How do you grip a surface that mixes an exposed tyrosine with flexible, positively charged lysines and arginines? The ring offers nonpolar packing, while the charges need either water or polar partners. That is the problem at this site on LexA from Bacillales, the repressor of the bacterial DNA damage response.

Here is the target: MFAKRLKLLRKQRNMSMKEVADHVGVAKSTYAGYESGYRQPTLETIQSIAKKLSTTSDYLLGLTEEYDPTQQNTNAREFLNYTQLHWDGVPLEEEDLQLIRQLLERVVRDRSHSQ

And here is our starting antibody Fv: VH: QVQLVQSGAEVKKPGSSVKVSCKASGGSFSEHMINWVRQAPGQGLEWMGGIVVLWRFTNYAQKFQGRVTITADKSTSTAYMELSSLRSEDTAVYYCARDASTDDEFRFAMDVWGQGTTVTVSS VL: QSVLTQPPSASGTPGQRVTISCSGSSSDSDDYDVNWYQQLPGTAPKLLIYDNNKRPSGVPDRFSGSKSGTSASLAISGLQSEDEADYYCAAMDYDIDETVFGGGIKLTVL

Co-folded model of the target and the binder:
């Protein structure tokens, strides 16, 4: 499971074994051992690999089916509660955020009443 | 001073099985890959499969899948290769070989070889 | 499936430099890493070169390895009569996770 997930994700990211091995600080043959199952990495190495492959240690270890944590269903209400939002480097003030929240609430309410 | 010592020559009939042993002494065993490689008379080297004893991981060459079984006994530092449904073309010298792995580096290079075990398959 | 191809034989005279070739192919951007084995008559193989160009302890520096693209070479300088042996290249095929040997090359010292 772990070895197959490594190989699949690396190829999906269009990375060579050398690129991943260099990132985690191991020889290419050692990394190839991880992908074949002939060698098991340390927990710290697993974390480093997960960062490089844009995934989580939990996915690589088979604890979840979510392989890309950057693809999320973001709740817009929660996201707009951030106090440090900007538009192309221009900070959005609370007055701007309040206007945006009111617009979104109206749009969602209208969509809900129409069906 | 690592040595791999294999079991003695065997004469087998077609359709039978053979089990060759490979005992390691004078060095570490569990964390290394133990490979099995055969050589028919006048022919080249052919990888059959290998085992990493520490977590009992095995892999077999596709050609031998279903006929070869590789096992190990950590308490005796011994690996075994069993080849079933023997045919005359299985007549060969069978080698075990240890990879050159260390804690920090895994290599697919076989730096220690057993003496070989001749298996003759004849009717 | 990777195939490592070696010519069936080579020859040289004592003192010469001989180069033994091994060619293969790769199906992705990761090149195979080549190992070389010497097999003297009636003996088990012995590791000469690993990781394309590295020598284990005890292997004389007159043996050297190199690799360019899909082609690997073992060079033997100062050829000696005891170098008469079979030479095999080998690599791990990273797609199928199997070790593949070349067909071997018989080196004759004339």
């Amino acid at each position: 499971m772990f070895a197959k997930r490594l190989k699949l994700l690396r190829k999906q990211r269009n990375m060579s074994m050398k690129e991943v091995a260099d990132h985690v600080g191991v020889a290419k043959s050692t990394y190839a051992g991880y992908e074949s199952g002939y060698r098991q990495p340390t927990l710290e190495t697993i974390q480093s690999i997960a960062k490089k492959l844009s995934t989580t240690s939990d996915y690589l270890l088979g604890l979840t089916e979510e392989y890309d944590p950057t693809q999320q269903n973001t709740n817009a209400r929660e996201f707009l509660n951030y106090t440090q939002l900007h538009w192309d480097g221009v900070p959005l003030e609370e007055e701007d955020l309040q206007l945006i929240r009111q617009l979104l609430e109206r749009v969602v309410r209208d969509r809900s009443h129409s069906q | 001073q690592v040595q791999l010592v294999q079991s003695g020559a065997e004469v087998k009939k077609p359709g039978s099985s053979v089990k060759v042993s490979c005992k390691a002494s004078g060095g570490s065993f569990s964390e290394h890959m133990i490979n099995w490689v055969r050589q028919a008379p006048g022919q080249g080297l052919e990888w059959m499969g290998g085992i990493v004893v520490l977590w009992r991981f095995t892999n077999y060459a596709q050609k031998f899948q279903g006929r070869v079984t590789i096992t190990a006994d950590k308490s005796t530092s011994t690996a075994y290769m069993e080849l079933s449904s023997l045919r005359s073309e299985d007549t060969a010298v069978y080698y075990c070989a240890r990879d050159a792995s260390t804690d920090d580096e895994f290599r697919f290079a076989m730096d220690v070889w057993g003496q070989g075990t001749t298996v003759t398959v004849s009717s | 499936q990777s195939v490592l191809t070696q010519p069936p034989s080579a020859s040289g005279t004592p003192g010469q430099r001989v180069t033994i070739s091994c060619s293969g192919s790769s199906s992705d951007s990761d090149d195979y890493d080549v190992n070389w084995y010497q097999q003297l008559p009636g003996t088990a193989p012995k590791l000469l070169i690993y990781d394309n160009n590295k020598r284990p302890s005890g292997v004389p520096d007159r043996f050297s390895g190199s690799k360019s693209g899909t082609s690997a070479s073992l060079a033997i300088s100062g050829l000696q009569s005891e170098d008469e042996a079979d030479y095999y290249c080998a690599a791990m095929d990273y797609d199928i996770d199997e070790t593949v040997f070349g067909g071997g090359i018989k080196l004759t010292v004339l």

Every structure and every effect on binding I describe comes from computation, not experiment. Numbering runs sequentially along each chain. Antibody residues carry a VH or VL label, and unlabelled residues belong to LexA.

At the outset, VH side chains surround Tyr38, while VL aspartates pair with Lys7, Arg10, Lys11 and Lys28. Each step makes replacements in the best design so far, which I call the template.

We begin with VH Val52 to Trp, where the valine rests against Tyr38. If I had to sum up the prediction in a word, it'd be worse, and by a wide margin. No reliable binding pose emerges. Probably the space that suits a valine cannot hold an indole.

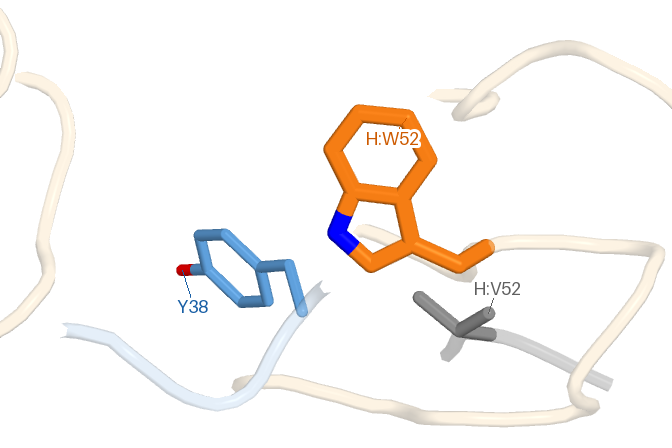
VH Val52 to Trp beside Tyr38, with the old side chain gray, the new one orange and the target blue. In every panel, a dashed line is a polar contact in that particular model; only those that persist from model to model count as bonds in the text.

Next come VH Met33 to Ser and VH Phe106 to Tyr. The methionine touches Tyr38. The phenylalanine lies against Thr30, Gly33, Tyr38 and Arg39, and its backbone hydrogen-bonds to Ser29 and Thr30. Where these replacements are made, predicted affinity is preserved. Both new residues touch Tyr38, and the backbone bonds survive, perhaps cushioning the loss of the ring's other contacts. The template stays.

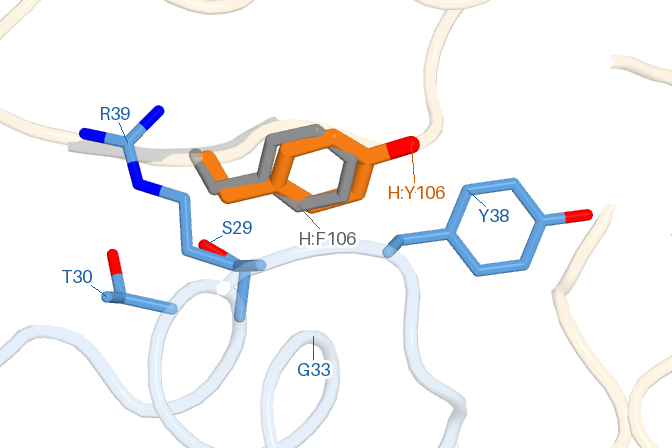
VH Phe106 to Tyr, with Ser29, Thr30, Gly33, Tyr38 and Arg39.

Now take VH Glu105 to Gln with VL Asp33 to Trp. The glutamate only grazes Ala27, Thr30 and Arg39, while the aspartate forms a salt bridge with Lys28. Here's the takeaway: predicted binding deteriorates sharply, with no dependable pose. Removing negative charge opposite a basic surface is a plausible cause, though the tryptophan's bulk could also matter.

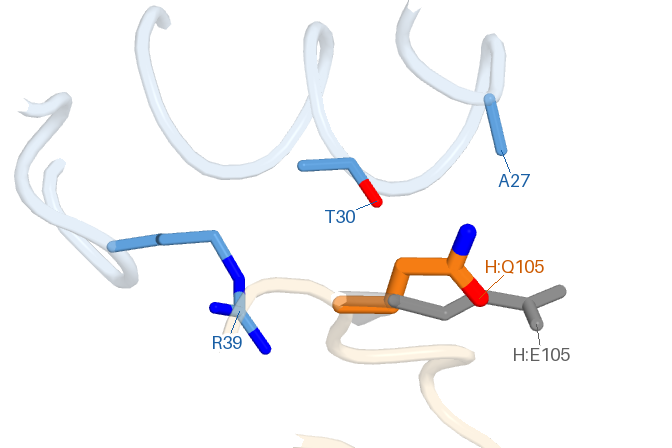
VH Glu105 to Gln, near Ala27, Thr30 and Arg39.

VH Asp104 to Glu lengthens an acid that just brushes Thr30 and Arg39. Basically, this pushes modelled binding nowhere. The glutamate remains just as peripheral, which probably explains the indifference, and we leave it behind.

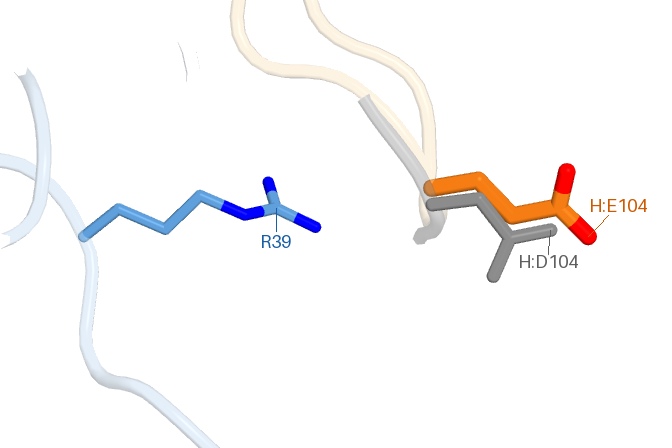
VH Asp104 to Glu, beside Arg39.

This step pairs VH Phe57 to His with VL Asp30 to Phe. The original ring covers Ser36, Gly37 and Tyr38. The aspartate pairs with Arg10, touches Ser16 and Met17, and hydrogen-bonds to the backbone of Met17 and Lys18. The computed outcome is a less stable complex. There is no trustworthy pose to inspect, but phenylalanine cannot supply those polar bonds, and histidine may pack less well.

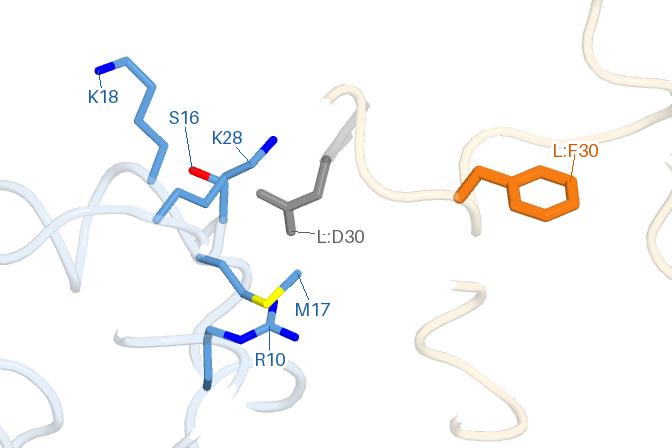
VL Asp30 to Phe, laid onto the earlier pose, with Arg10, Ser16, Met17, Lys18 and Lys28.

Consider VH Trp55 to Tyr together with VH Phe106 to Tyr. The tryptophan leans on Gln40, and the phenylalanine spans Thr30, Gly33, Tyr38 and Arg39. In a word, the prediction is neutral. The tyrosines reproduce those contacts except for Gly33, so they seem adequate substitutes. The template is unchanged.

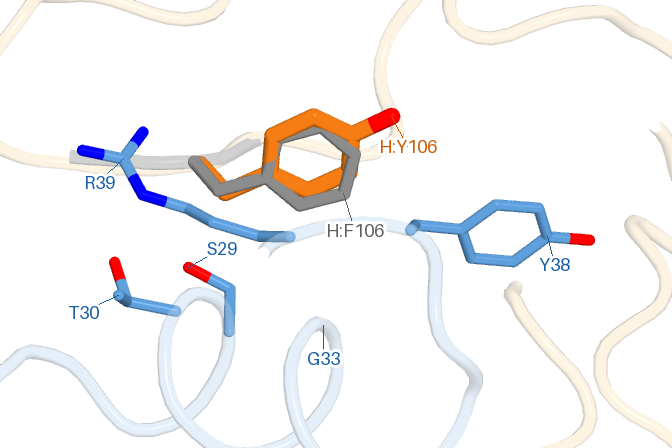
VH Phe106 to Tyr, among Ser29, Thr30, Gly33, Tyr38 and Arg39.

Now VH Trp55 to Tyr, at the Gln40 contact, comes with VL Asp30 to Glu, at the acid that engages Arg10 and the stretch from Ser16 to Lys18. With this pair, predicted affinity climbs, and both enter the template. VH Tyr55 still meets Gln40, yet VL Glu30 has no persistent target contact in this model. The contacts don't explain the gain, and neither replacement can claim it alone.

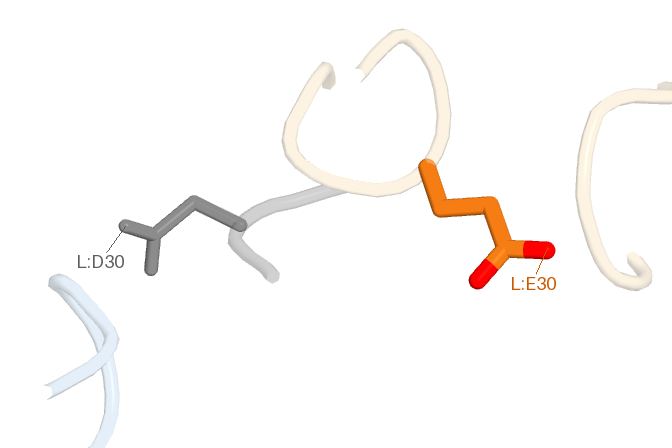
VL Asp30 to Glu, with the old binder laid onto the new pose and no target residue close enough to draw.

From there we try VH Phe108 to Tyr and VL Asp97 to Gln. In the starting complex, that ring touches Ser29, Ala32 and Tyr38. The aspartate pairs with Lys7, touches Ser36 and bonds to Tyr38 through its backbone. The takeaway is that modelled binding deteriorates badly, leaving no convincing pose. A hydroxyl forced into a snug space, a lost salt bridge, or both could be responsible.

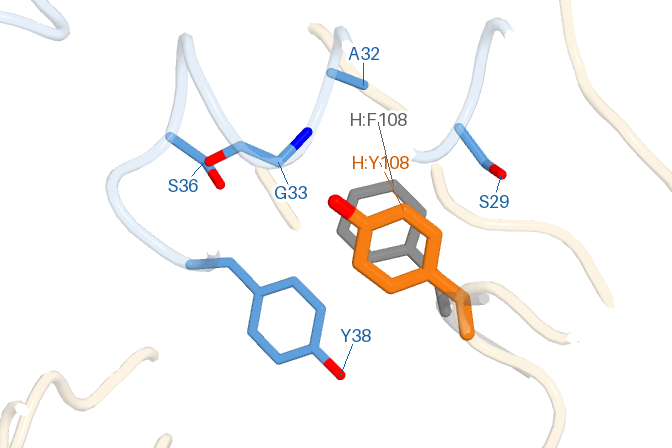
VH Phe108 to Tyr, with Ser29, Ala32, Gly33, Ser36 and Tyr38.

Next are VH Met33 to Phe, against Tyr38, and VH Ser101 to Ile, at the fringe of Arg39. Basically, these push predicted binding upward, and both are carried forward. The new residues keep the same neighbors, while VH Tyr55 extends its contacts to Tyr38 and Arg39, and VH Glu105 reaches Val26. Some packing is lost elsewhere, but the larger nonpolar groups may help the loops settle against the target.

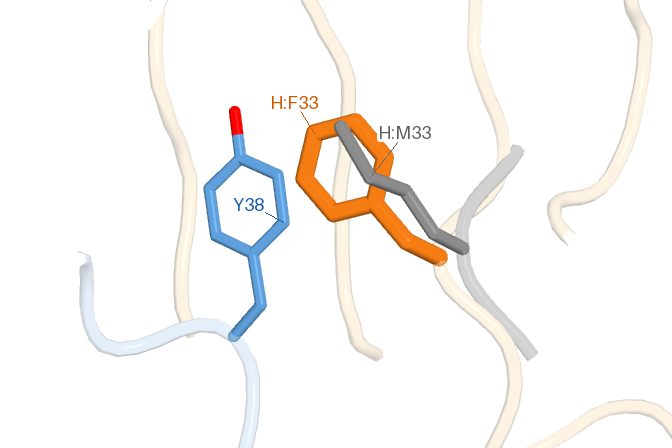
VH Met33 to Phe, beside Tyr38.

VH Arg107 to Tyr changes a residue that only skims Ala27 and Ser29. The predicted outcome is a more stable complex, and this becomes the template. The tyrosine sits against Ser29, VH Phe106 gains a main-chain hydrogen bond with Thr30 and regains Gly33, and VL Asp33 lies against Lys28. I suspect both a closer fit and less positive charge facing a basic target.

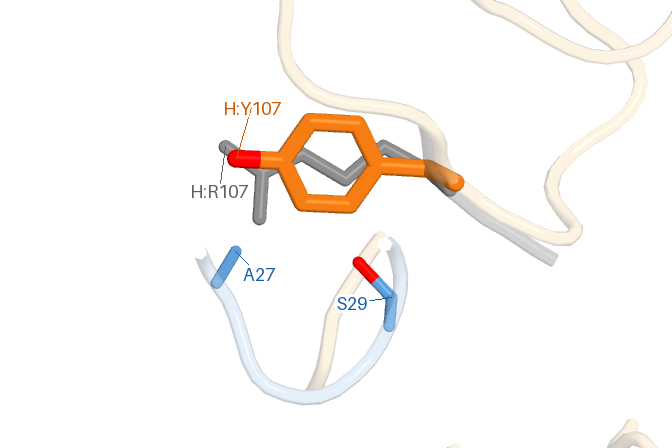
VH Arg107 to Tyr, near Ala27 and Ser29.

Then come VH Ile101 to Val and VL Asp95 to Thr. In the current template, the isoleucine rests on Arg39 and the aspartate pairs with Lys11. In a word, the computed result is worse. Valine scarcely reaches Arg39, and threonine finds no lasting partner. VL Glu30 also loses contacts with Arg10 and Met17, which it makes in this template. Both reach and charge pairing probably suffer.

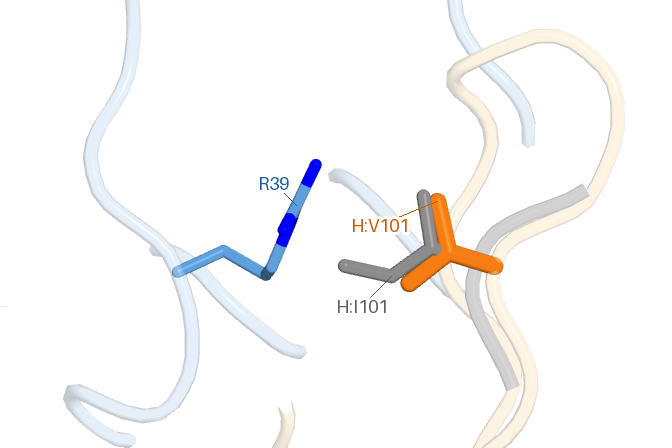
VH Ile101 to Val, beside Arg39.

Here is VH Phe106 to Tyr by itself, at the ring lying across Thr30, Gly33, Tyr38 and Arg39. Where this replacement is made, expected affinity is preserved. The backbone bonds persist, the Gly33 contact goes, VH Tyr55 leaves Tyr38, and VH Asp104 gains a salt bridge with Arg39. These changes seem to balance, and the template keeps phenylalanine.

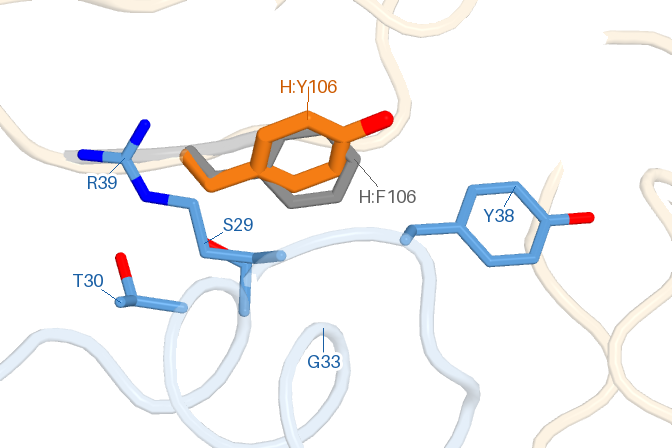
VH Phe106 to Tyr, shown with Ser29, Thr30, Gly33, Tyr38 and Arg39.

Another step combines VH Asp99 to Trp with VH Phe108 to His. The aspartate hardly meets Tyr38, while the phenylalanine presses on Ala32 and Tyr38. Here's the takeaway: predicted binding falls steeply. Tryptophan does reach Tyr38, but histidine touches Ser29 instead, and both VH Tyr55 and VH Ile101 lose Arg39. The new contacts apparently come at the expense of established packing.

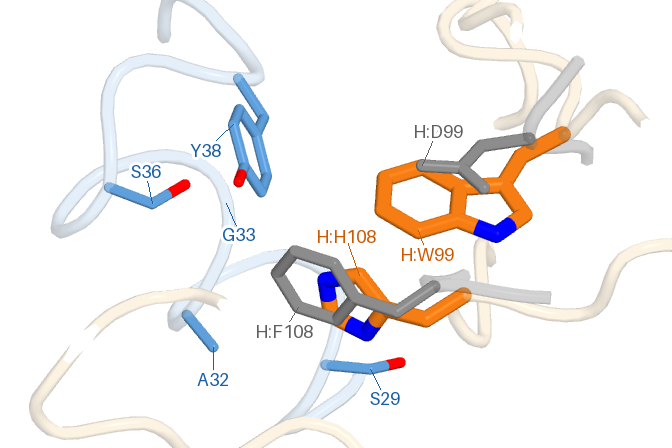
VH Phe108 to His and VH Asp99 to Trp, with Ser29, Ala32, Gly33, Ser36 and Tyr38.

What about VH Asn59 to Phe with VH Asp99 to Met? The asparagine hydrogen-bonds to Tyr38, which the aspartate only brushes. Basically, this pushes computed binding far downward. Phenylalanine touches Tyr38 without the hydrogen bond, methionine makes no consistent contact, and VH Tyr55 loses Tyr38 and Arg39. The missing bond may be costly, or the aspartate may support its own loop's shape.

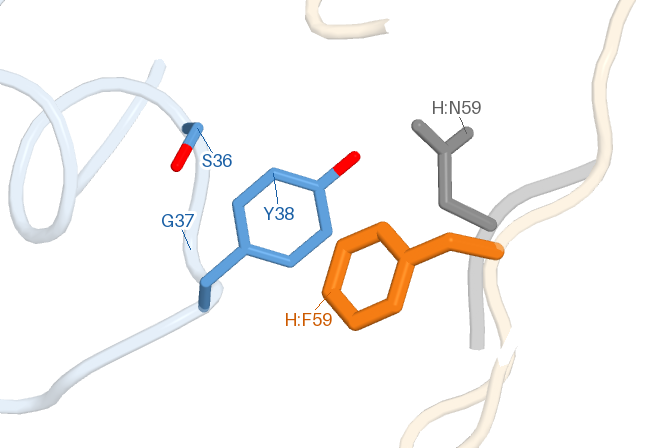
VH Asn59 to Phe, near Ser36, Gly37 and Tyr38.

Now we add one hydroxyl and remove another, with VH Phe33 to Tyr and VH Tyr55 to Phe. Both original rings touch Tyr38, and the second also covers Arg39 and Gln40. The modelled outcome is a strongly destabilized complex. VH Tyr33 gains a hydrogen bond to Tyr38, but VH Phe55 retains only Gln40, and VL Asp97 loses its backbone bond to Tyr38. The added bond seems unable to repay the disruption around it.

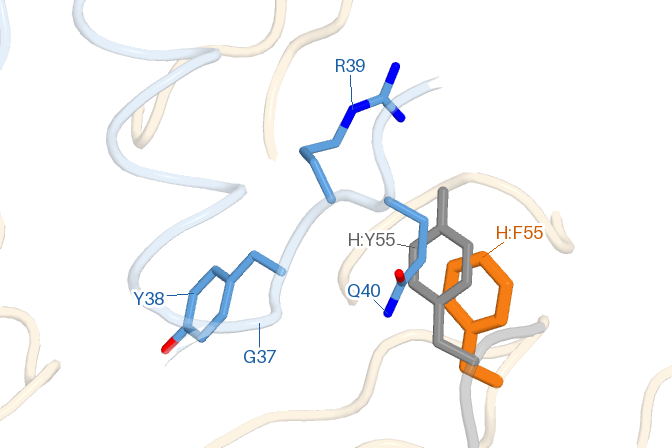
VH Tyr55 to Phe, with Gly37, Tyr38, Arg39 and Gln40.

We turn to VH Phe106 to Tyr with VL Met92 to Phe. Both original residues touch Tyr38, and the ring also meets Thr30, Gly33 and Arg39. My word for this prediction is neutral. VL Phe92 adds Ser36 and VH Asp104 pairs with Arg39, but VH Tyr55, VH Ile101 and VL Asp33 each give up some packing. Gains and losses plausibly cancel, and the template stands.

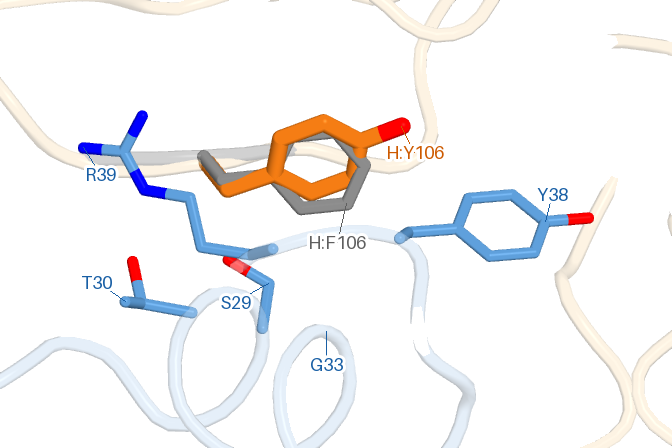
VH Phe106 to Tyr, alongside Ser29, Thr30, Gly33, Tyr38 and Arg39.

The best design therefore carries VH Met33 to Phe, VH Trp55 to Tyr, VH Ser101 to Ile, VH Arg107 to Tyr and VL Asp30 to Glu. It is predicted to bind far better than the start, with a confidently modelled interface.

Here is its sequence: VH: QVQLVQSGAEVKKPGSSVKVSCKASGGSFSEHFINWVRQAPGQGLEWMGGIVVLYRFTNYAQKFQGRVTITADKSTSTAYMELSSLRSEDTAVYYCARDAITDDEFYFAMDVWGQGTTVTVSS VL: QSVLTQPPSASGTPGQRVTISCSGSSSDSEDYDVNWYQQLPGTAPKLLIYDNNKRPSGVPDRFSGSKSGTSASLAISGLQSEDEADYYCAAMDYDIDETVFGGGIKLTVL

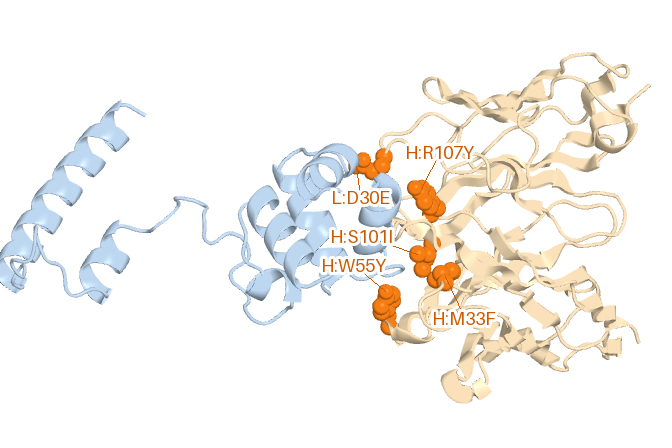
The whole final complex, with LexA pale blue, the antibody pale orange and side chains that differ from the start as orange spheres.

So what does this target want? The predictions favor a fitted enclosure for Tyr38: aromatic rings at VH positions 33, 55, 57, 106 and 108, a compact VH Val52, and hydrogen bonds from VH Asn59 and the backbone of VL Asp97. VH position 106 accepts phenylalanine or tyrosine, with its backbone holding Ser29 and Thr30. Nearby, the favored design sets VH Ile101 against Arg39, and tyrosine beats arginine at VH position 107, the one gain traced to a single replacement. Acids at VL positions 30, 33, 95 and 97 answer Arg10, Lys28, Lys11 and Lys7, respectively.

The predictions argue against great bulk at VH position 52. With less certainty, because those replacements come in pairs, they also argue against removing the VL acids, putting polar rings at VH positions 57 or 108, swapping VH Asn59 or VH Asp99 for large nonpolar residues, and moving the hydroxyl from VH position 55 to 33. Above all, they favor keeping the packing and hydrogen bonds around Tyr38 intact over simply adding contacts to it.